Designing an antibody against the antidote protein HigA

An arginine stands out on a helix of our target, a HigA family addiction module antidote protein, offering a positive charge close to a greasy patch of methionine, proline and phenylalanines. Our binder is an antibody Fv, with VH and VL each numbered sequentially along the chain shown.

Target: MKKKLHPVHPGEVLWEEFLKPMGISQNRLAVNIGVPPRRINEIVLGKRGITADTALRLAKFFGASAEFWLGLQSQYDLDVTAEELGERLEQEVRAYANAV

Starting design: VH: EVKLHQSGAELVNPGASVKISCKAPGYTFNIHLVEWVKQRPGHGLEWIGEILLGYGKANYNEKFKDKATFTADTSSNTAYMQLSSLTSDDSAVYYCAKGGYGYWGQGTTVTVSS VL: DIELTQSPSSMYASLGERVTITCKASQDIYDDINWFQQKPGKSPKTLIYHASKLDDGVPSRFSGSGSGQDYSLIISSLEFEDMGIYYCLQGINLPQTFGGGTKLELK

This is the structural model for those sequences.
């Protein structure tokens, strides 16, 4: 049985792949996207998710798509929830007879 | 001391163009911001602008937008600044720096002959 | 554009003195300020980033303080190697802007 990889919070991607390599402070990002600095800090620390509002602001600032940021959040939510459910998903849910 | 490597000094005629390169030594930093700075005696340090290597987005100081053009080659981790229509006012030392300014280039002296 | 007013423009100090260089911004810059040292013929070197964070390899006699519009670079005990020109820089808004510089000379 292989161990699952740790779920990757979108805040980790924001920090490790964008802010840190670019040398942009959390305060600079917050000011330039019009949000409180605490929001950016909490996202980076993994204490706050990325909402559609934040995703649109990040996309405009970096030039990436809002769908990129929301996709990261959705994948994280799925990974965490799958871990929390464990075997309950297979025990409680019966697959519909036809695969698509 | 770790530094960005810039291309060598340039002696050029008025009206010419020059292209300055800026490369990180021996390691790659994808999706990086490169800052360009001018230093001329009596004028201190001036921010020319910046380019985001991975996304190709450039921001120019309005003062320099008709003078400087930024390009980048992300595969070689190299940024470029072209200065056009050179005049004596363009004689200066030009620096590149990584975003956050933790790493600076050694500077490129441009001298426009009179 | 955000103006940075750096003071003094030049100063003389003795070895072992405490030196304070100030940088006043025309508006709040949210601690997005760097301090640089430049020696003759050399590129600038970062001392402090984010107002108070010491860059790697910088001696602990250097420190940064301040908030809002008012920031300072402090050298707790001046050493001979600290001679040079010091600059502040704000990066909160574009265009980024530098202070006018402070030339620090040995008395």
């Amino acid at each position: 049985m292989k161990k699952k990889l740790h779920p990757v919070h979108p805040g980790e991607v924001l920090w490790e792949e964008f802010l840190k390599p670019m040398g942009i402070s959390q305060n600079r990002l917050a000011v330039n996207i019009g949000v409180p600095p605490r929001r950016i800090n909490e996202i980076v620390l993994g204490k706050r998710g990325i909402t559609a509002d934040t995703a649109l602001r990040l996309a405009k600032f970096f030039g990436a798509s809002a769908e990129f940021w929301l996709g990261l959040q959705s994948q994280y939510d799925l990974d965490v929830t799958a871990e929390e459910l464990g075997e309950r998903l297979e025990q409680e849910v019966r697959a519909y007879a036809n695969a698509v | 001391e770790v530094k960005l490597h810039q291309s060598g000094a340039e002696l050029v005629n008025p009206g010419a163009s020059v292209k300055i390169s800026c490369k990180a030594p021996g390691y790659t930093f994808n999706i990086h911001l490169v800052e360009w700075v001018k230093q001329r005696p009596g004028h201190g340090l001036e921010w020319i602008g910046e380019i985001l290597l991975g996304y190709g987005k450039a921001n120019y100081n309005e003062k320099f937008k008709d003078k400087a053009t930024f390009t980048a080659d992300t595969s070689s981790n190299t940024a470029y600044m072209q200065l056009s229509s050179l005049t004596s006012d363009d004689s200066a030392v030009y620096y590149c720096a990584k975003g956050g300014y933790g790493y600076w280039g050694q500077g490129t002296t441009v001298t426009v002959s009179s | 554009d955000i103006e940075l007013t750096q003071s003094p423009s030049s100063m003389y100090a003795s070895l072992g003195e405490r030196v304070t260089i100030t940088c006043k911004a025309s508006q709040d810059i949210y601690d997005d300020i760097n301090w640089f040292q430049q020696k003759p013929g050399k590129s600038p070197k970062t001392l402090i980033y984010h107002a108070s964070k010491l860059d790697d390899g910088v001696p602990s006699r250097f420190s940064g303080s301040g908030s809002g519009q008012d920031y300072s670079l402090i050298i707790s005990s001046l050493e001979f190697e600290d001679m040079g020109i010091y600059y502040c820089l704000q990066g909160i808004n574009l265009p980024q802007t530098f202070g006018g510089g402070t030339k620090l000379e040995l008395k």

Every structure and binding outcome here is computed, not measured. Binder residues carry VH or VL, and unlabelled residues belong to the target. At the start, VH E50 forms a salt bridge with that arginine, R28, while VH L33 rests against M22 and I24, and VH K98 hydrogen-bonds to the P21 backbone. Each mutant is built on the current lead, the best design so far.

How would binding shift with VH L52M/Y55N and VL I92Y? VH L52 rests on M22, VH Y55 grazes F18 and F62 through A64, and VL I92 lies against N27, R28 and V31, with a backbone hydrogen bond to N32. It would likely weaken sharply. No reliable pose emerges, so crowding by the bulkier tyrosine is only a guess.

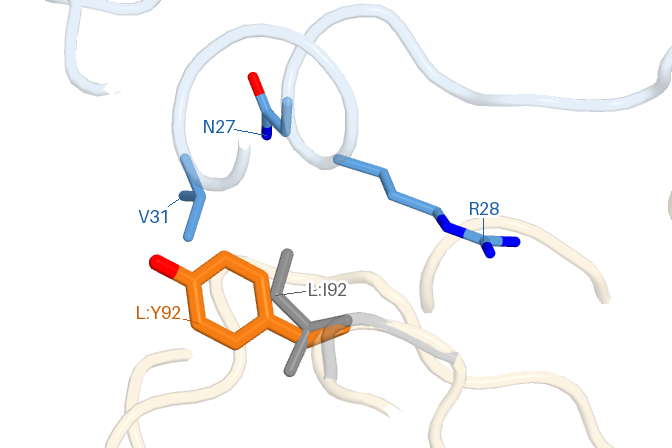
VL I92Y is overlaid on the earlier pose near N27, R28 and V31, with the old side chain gray, the new orange and target residues blue. In every panel, a dashed line is a polar contact in that particular model; the text counts only contacts that most of the models share.

Does VH G99E with VL L94M compromise recognition? The CDR-H3 glycine skims M22 and G23, and the CDR-L3 leucine just reaches R28. Yes, predicted recognition suffers badly, and the pose is uncertain. Perhaps the loop needs glycine's small size or flexibility.

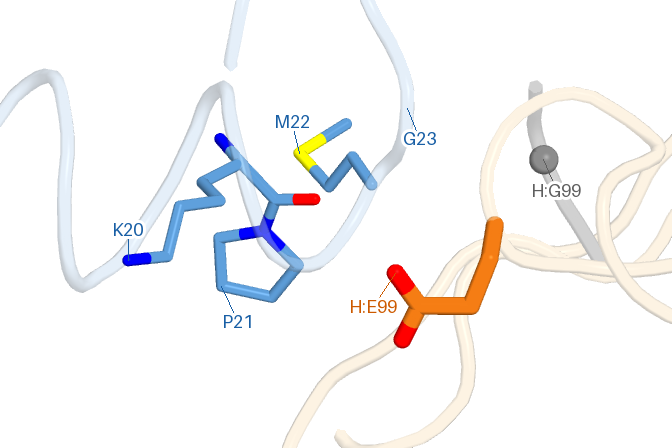
VH G99E is overlaid on the earlier pose beside K20 through G23.

Can you tell whether VL D31Y/D32T compromises binding? In CDR-L1, the first aspartate brushes N27, the second S25 and R28. Yes, modelled binding falls steeply. No dependable pose remains, but removing two negative charges near an arginine may cost attraction.

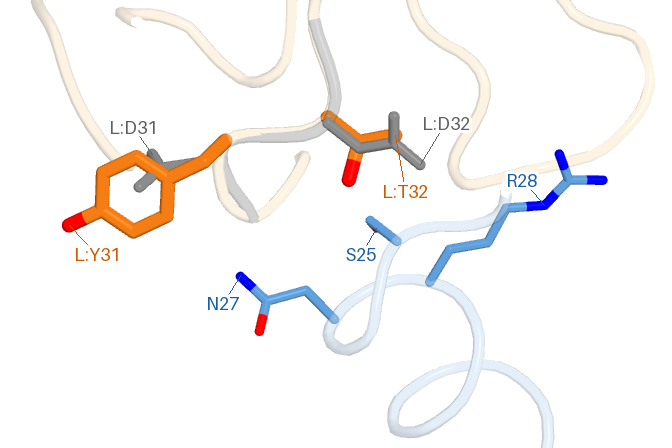
VL D31Y/D32T is overlaid on the earlier pose near S25, N27 and R28.

What would VH I31V/L52F do, given that the isoleucine grazes P21 and M22 and the leucine presses on M22? Predicted binding hardly shifts, so neither edit is kept. The valine makes no steady contact, while the phenylalanine reaches M22 and I24, suggesting room for a larger residue there.

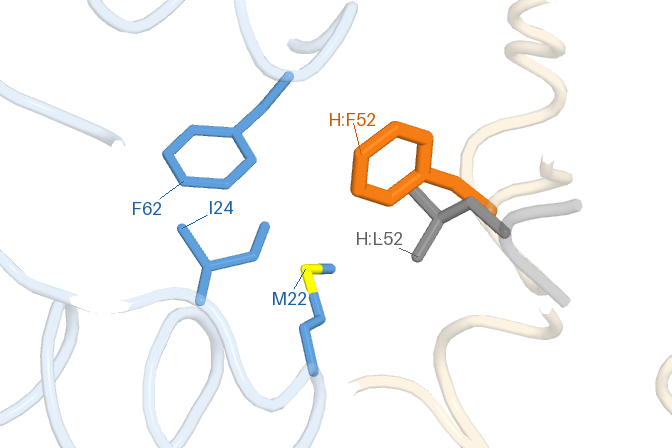
VH L52F is shown with M22, I24 and F62.

Does VH Y55N/K57N compromise recognition? In CDR-H2, the tyrosine skirts F18 and the G63 region, and the lysine brushes F61. No, computed recognition is about the same, and the current lead stays. Neither asparagine holds a contact, so those light touches probably contribute little at this stage.

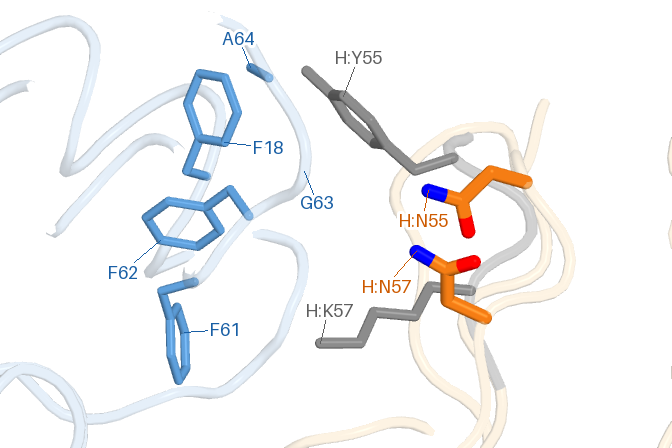
VH Y55N/K57N is shown with F18 and F61 through A64.

Would you expect VH H32Y/L52R to compromise binding, when the histidine sits on P21 and the leucine on M22? It is predicted to strengthen it, and this mutant becomes the current lead. The tyrosine only grazes P21, but the arginine keeps M22 and hydrogen-bonds to the F62 backbone. A greasy stem with a polar tip plausibly suits this spot, although neither edit is tested alone.

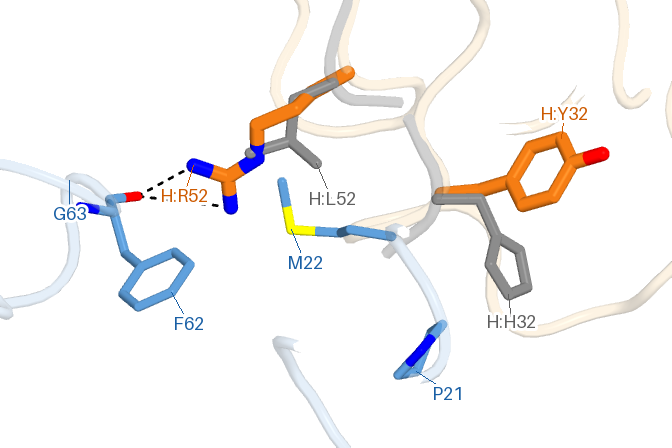
VH H32Y/L52R is shown with P21, M22, F62 and G63.

How would binding respond to VH G99S with VL Y30M/H50N? The glycine skims M22 and G23, the histidine rests on S25, and the tyrosine covers N27 and V31, with a backbone hydrogen bond to N27. It would likely weaken greatly. The serine bonds to the M22 backbone, the methionine adds P37 to the tyrosine's contacts, and VH Y32 and VH R52 gain contacts too. Yet the asparagine scarcely reaches S25, and VL I92 loses its bond to N32. Those losses may outweigh the gains.

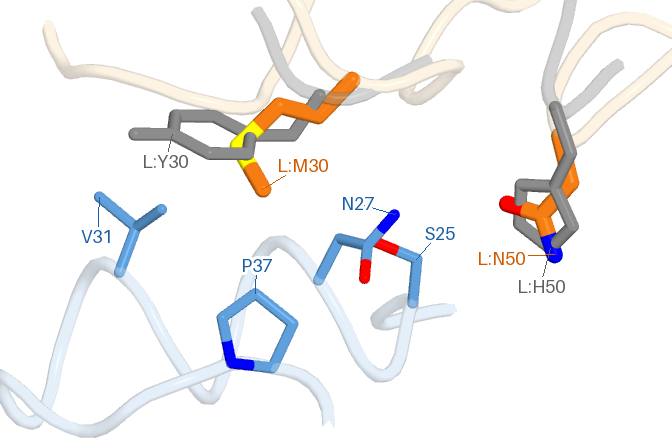
VL Y30M/H50N is shown with S25, N27, V31 and P37.

Is recognition compromised by VH G99K with VL D32S/I92T? The glycine lies by M22 and G23, the aspartate by S25 and R28, and the isoleucine holds R28, V31 and N32. Yes, severely, in the prediction. Without a trustworthy pose, we cannot separate added bulk, altered charge and lost hydrophobic surface.

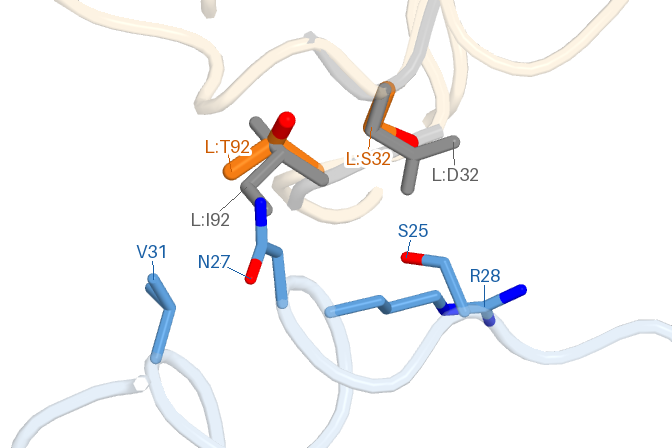
VL D32S/I92T is overlaid on the earlier pose near S25, N27, R28 and V31.

Can you say whether VH E50Q/G99R with VL N93D compromises binding? The glutamate pairs with R28, the glycine borders M22 and G23, and the asparagine brushes V31 and N32. Yes, expected binding is far weaker, with no settled pose. Glutamine cannot form the salt bridge, a plausible cause, though the glycine is gone too.

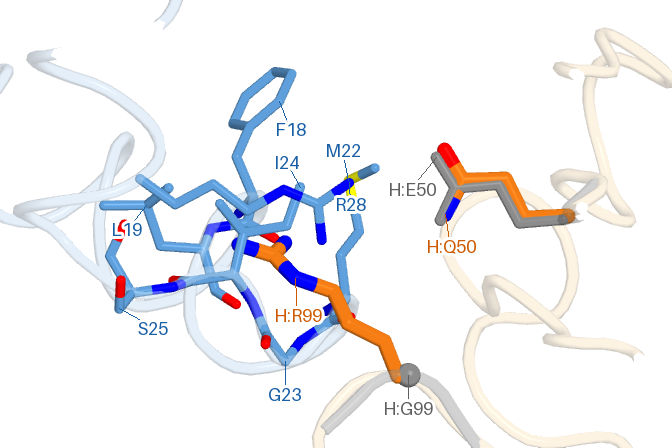
VH E50Q/G99R is overlaid on the earlier pose near F18, M22, G23 and R28.

Where would binding go with VL Y30F/I92T? The tyrosine lies over N27 and V31, the isoleucine over R28 and V31. It would probably drop a long way. The pose is unresolved, but threonine's smaller, more polar side chain may cover this helix poorly, or the tyrosine's hydroxyl may matter.

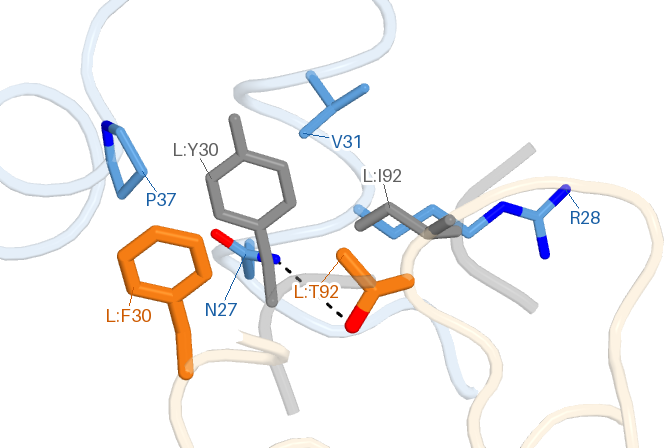
VL Y30F/I92T is shown with N27, R28, V31 and P37.

Does VH F29R/I31N with VL G91S compromise recognition? In CDR-H1, the phenylalanine has no steady contact and the isoleucine now rests on E17, F18 and M22, while the CDR-L3 glycine makes a backbone hydrogen bond to R28. No, predicted recognition improves, and all three edits join the current lead. The arginine forms a salt bridge with E17 and leans on P21. The asparagine bonds to the E17 backbone while keeping F18 and M22, and the serine retains the R28 bond and adds packing. VH Y55 also gains a bond to the G63 backbone. Better polar pairing around the greasy patch may explain the shared gain.

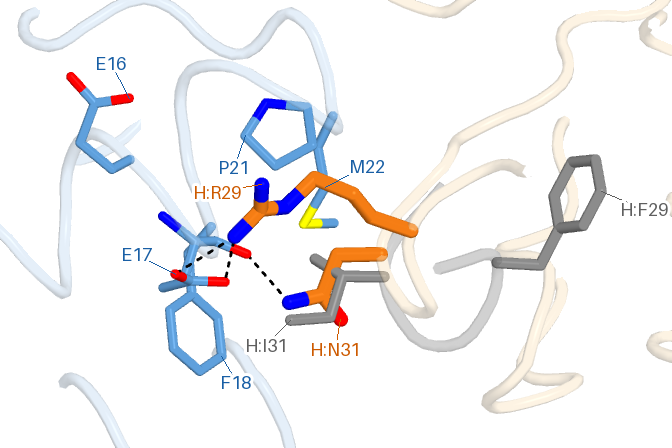
VH F29R/I31N is shown with E16, E17, F18, P21 and M22.

Would you say VH K57R with VL Y30L compromises binding? The lysine now has no stable partner, while the tyrosine covers N27 and V31. Yes, modelled binding weakens. The arginine bonds to the F61 backbone, but VH Y55 loses its G63 bond, and the leucine holds only N27, perhaps being too short to reach V31.

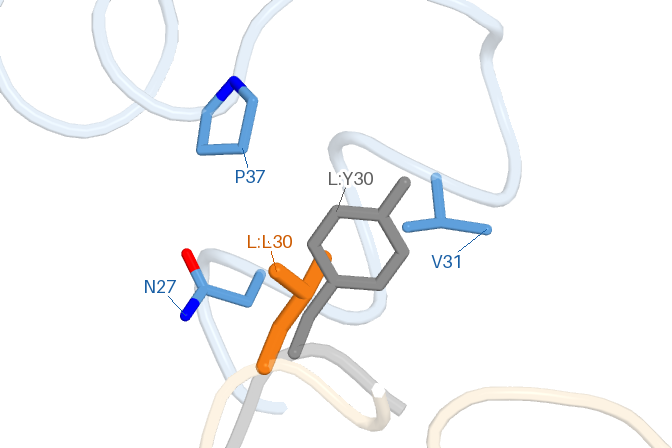
VL Y30L is shown with N27, V31 and P37.

How would binding shift if VH L33A/K57R accompanied VL Y30L, repeating those edits while trimming a leucine that rests on M22? It would likely weaken again, to a broadly similar degree. The alanine only grazes P21 and M22, the F61 bond returns, and VL L30 still misses V31. Any separate cost of the trimming is unclear.

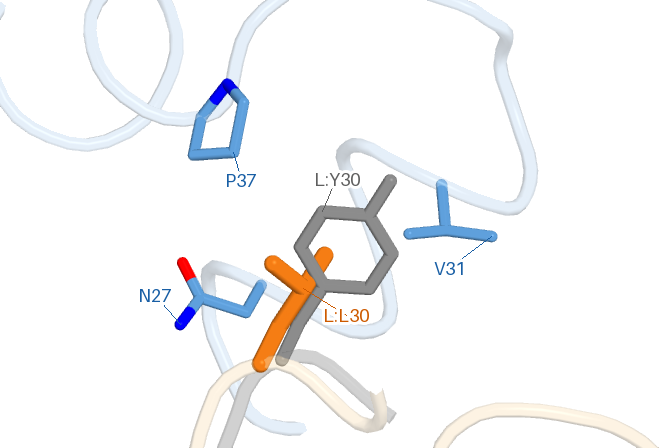
VL Y30L appears beside N27, V31 and P37.

Does recognition suffer with VH E50R/Y55F and VL Y30H? The glutamate pairs with R28, the VH tyrosine bonds to G63, and the VL tyrosine covers N27 and V31. Yes, computed recognition is far poorer, with no convincing pose. Repulsion between two arginines is a natural suspect, though both tyrosines change as well.

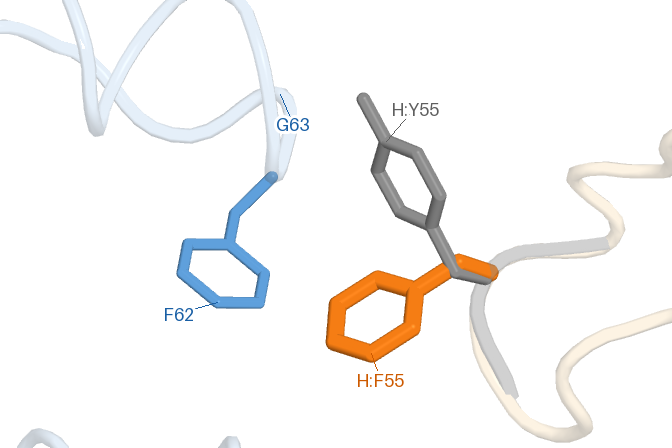
VH Y55F is overlaid on the earlier pose beside F62 and G63.

Can you tell if VH K57R with VL N93L/Q96L compromises binding? The lysine has no steady contact, the asparagine brushes V31 and N32, and the glutamine grazes R28. It is predicted to strengthen it, making this the current lead. The arginine skims K60 through G63, the leucines keep the same faint contacts, and VL D32 gains a hydrogen bond to S25. The edited residues' contacts explain little, so the benefit may be indirect. Since VH K57R is tolerated here, VL Y30L looks the likelier cause of their earlier losses together.

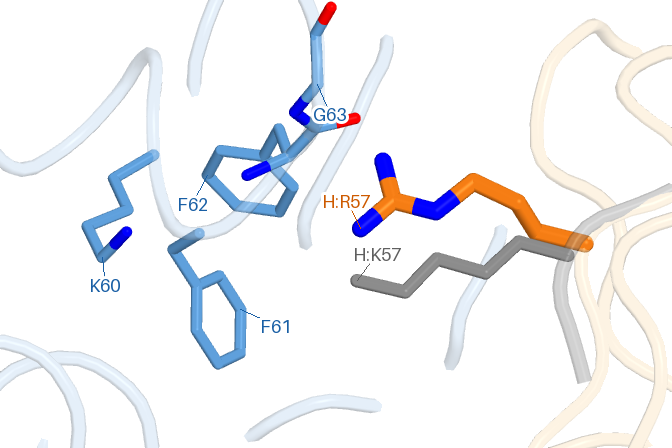
VH K57R is shown with K60, F61, F62 and G63.

What would happen to binding with VH G99N and VL L96I, where the glycine skims M22 and G23 and the leucine grazes R28? It would likely weaken, so neither edit is kept. The asparagine brushes P21 and G23, and the isoleucine has no steady contact. VH R29 loses its packing on P21, VH K98 its bond to P21, and VH Y55 its bond to G63, suggesting that a side chain at VH 99 disturbs neighbouring loops.

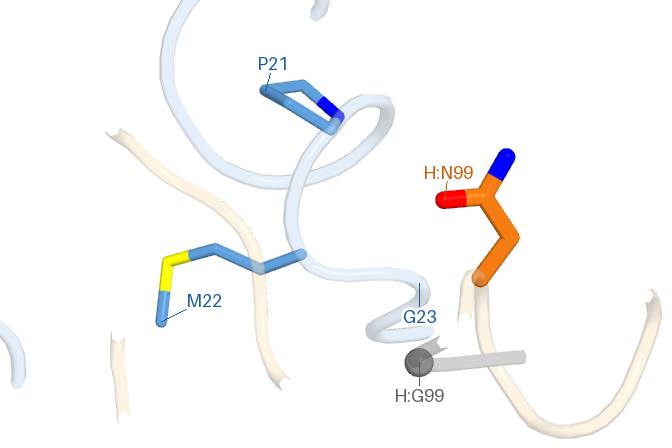
VH G99N is shown with P21, M22 and G23.

The best design overall carries VH F29R/I31N/H32Y/L52R/K57R and VL G91S/N93L/Q96L, and is predicted to bind far better than the start.

Final design: VH: EVKLHQSGAELVNPGASVKISCKAPGYTRNNYLVEWVKQRPGHGLEWIGEIRLGYGRANYNEKFKDKATFTADTSSNTAYMQLSSLTSDDSAVYYCAKGGYGYWGQGTTVTVSS VL: DIELTQSPSSMYASLGERVTITCKASQDIYDDINWFQQKPGKSPKTLIYHASKLDDGVPSRFSGSGSGQDYSLIISSLEFEDMGIYYCLQSILLPLTFGGGTKLELK

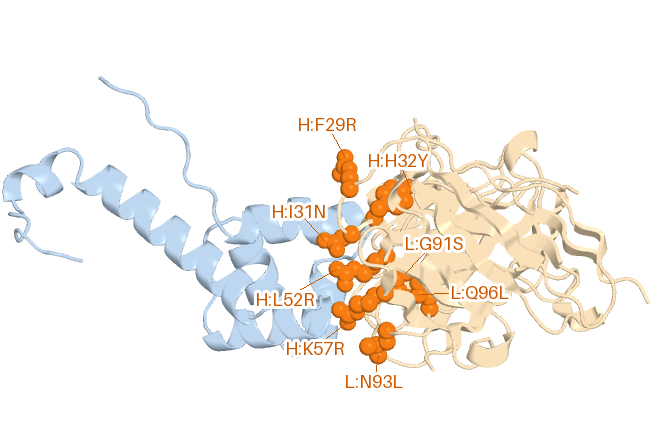
The final complex shows the target in pale blue and the binder in pale orange, with side chains changed from the start as orange spheres.

So what does this target want? Around R28, the predictions favor an acid at VH 50, a backbone hydrogen bond from a small residue at VL 91, and tyrosine at VL 30 with isoleucine at VL 92 covering N27 and V31. Polar VL D32 and VL H50 attend to S25.

Around P21 and M22, they favor packing from VH L33 and the arginines at VH 29 and VH 52, ringed by hydrogen bonds to the target's backbone: VH N31 to E17, VH K98 to P21, VH R52 to F62 and VH Y55 to G63. The salt bridge to E17 does not persist in the final model.

They disfavor every mutant that replaces VH E50, VH G99, VL Y30, VL D32 or VL I92. Those edits always come with others, so individual blame is uncertain, but the predictions favor preserving these residues while adding polar contacts around the hydrophobic patch.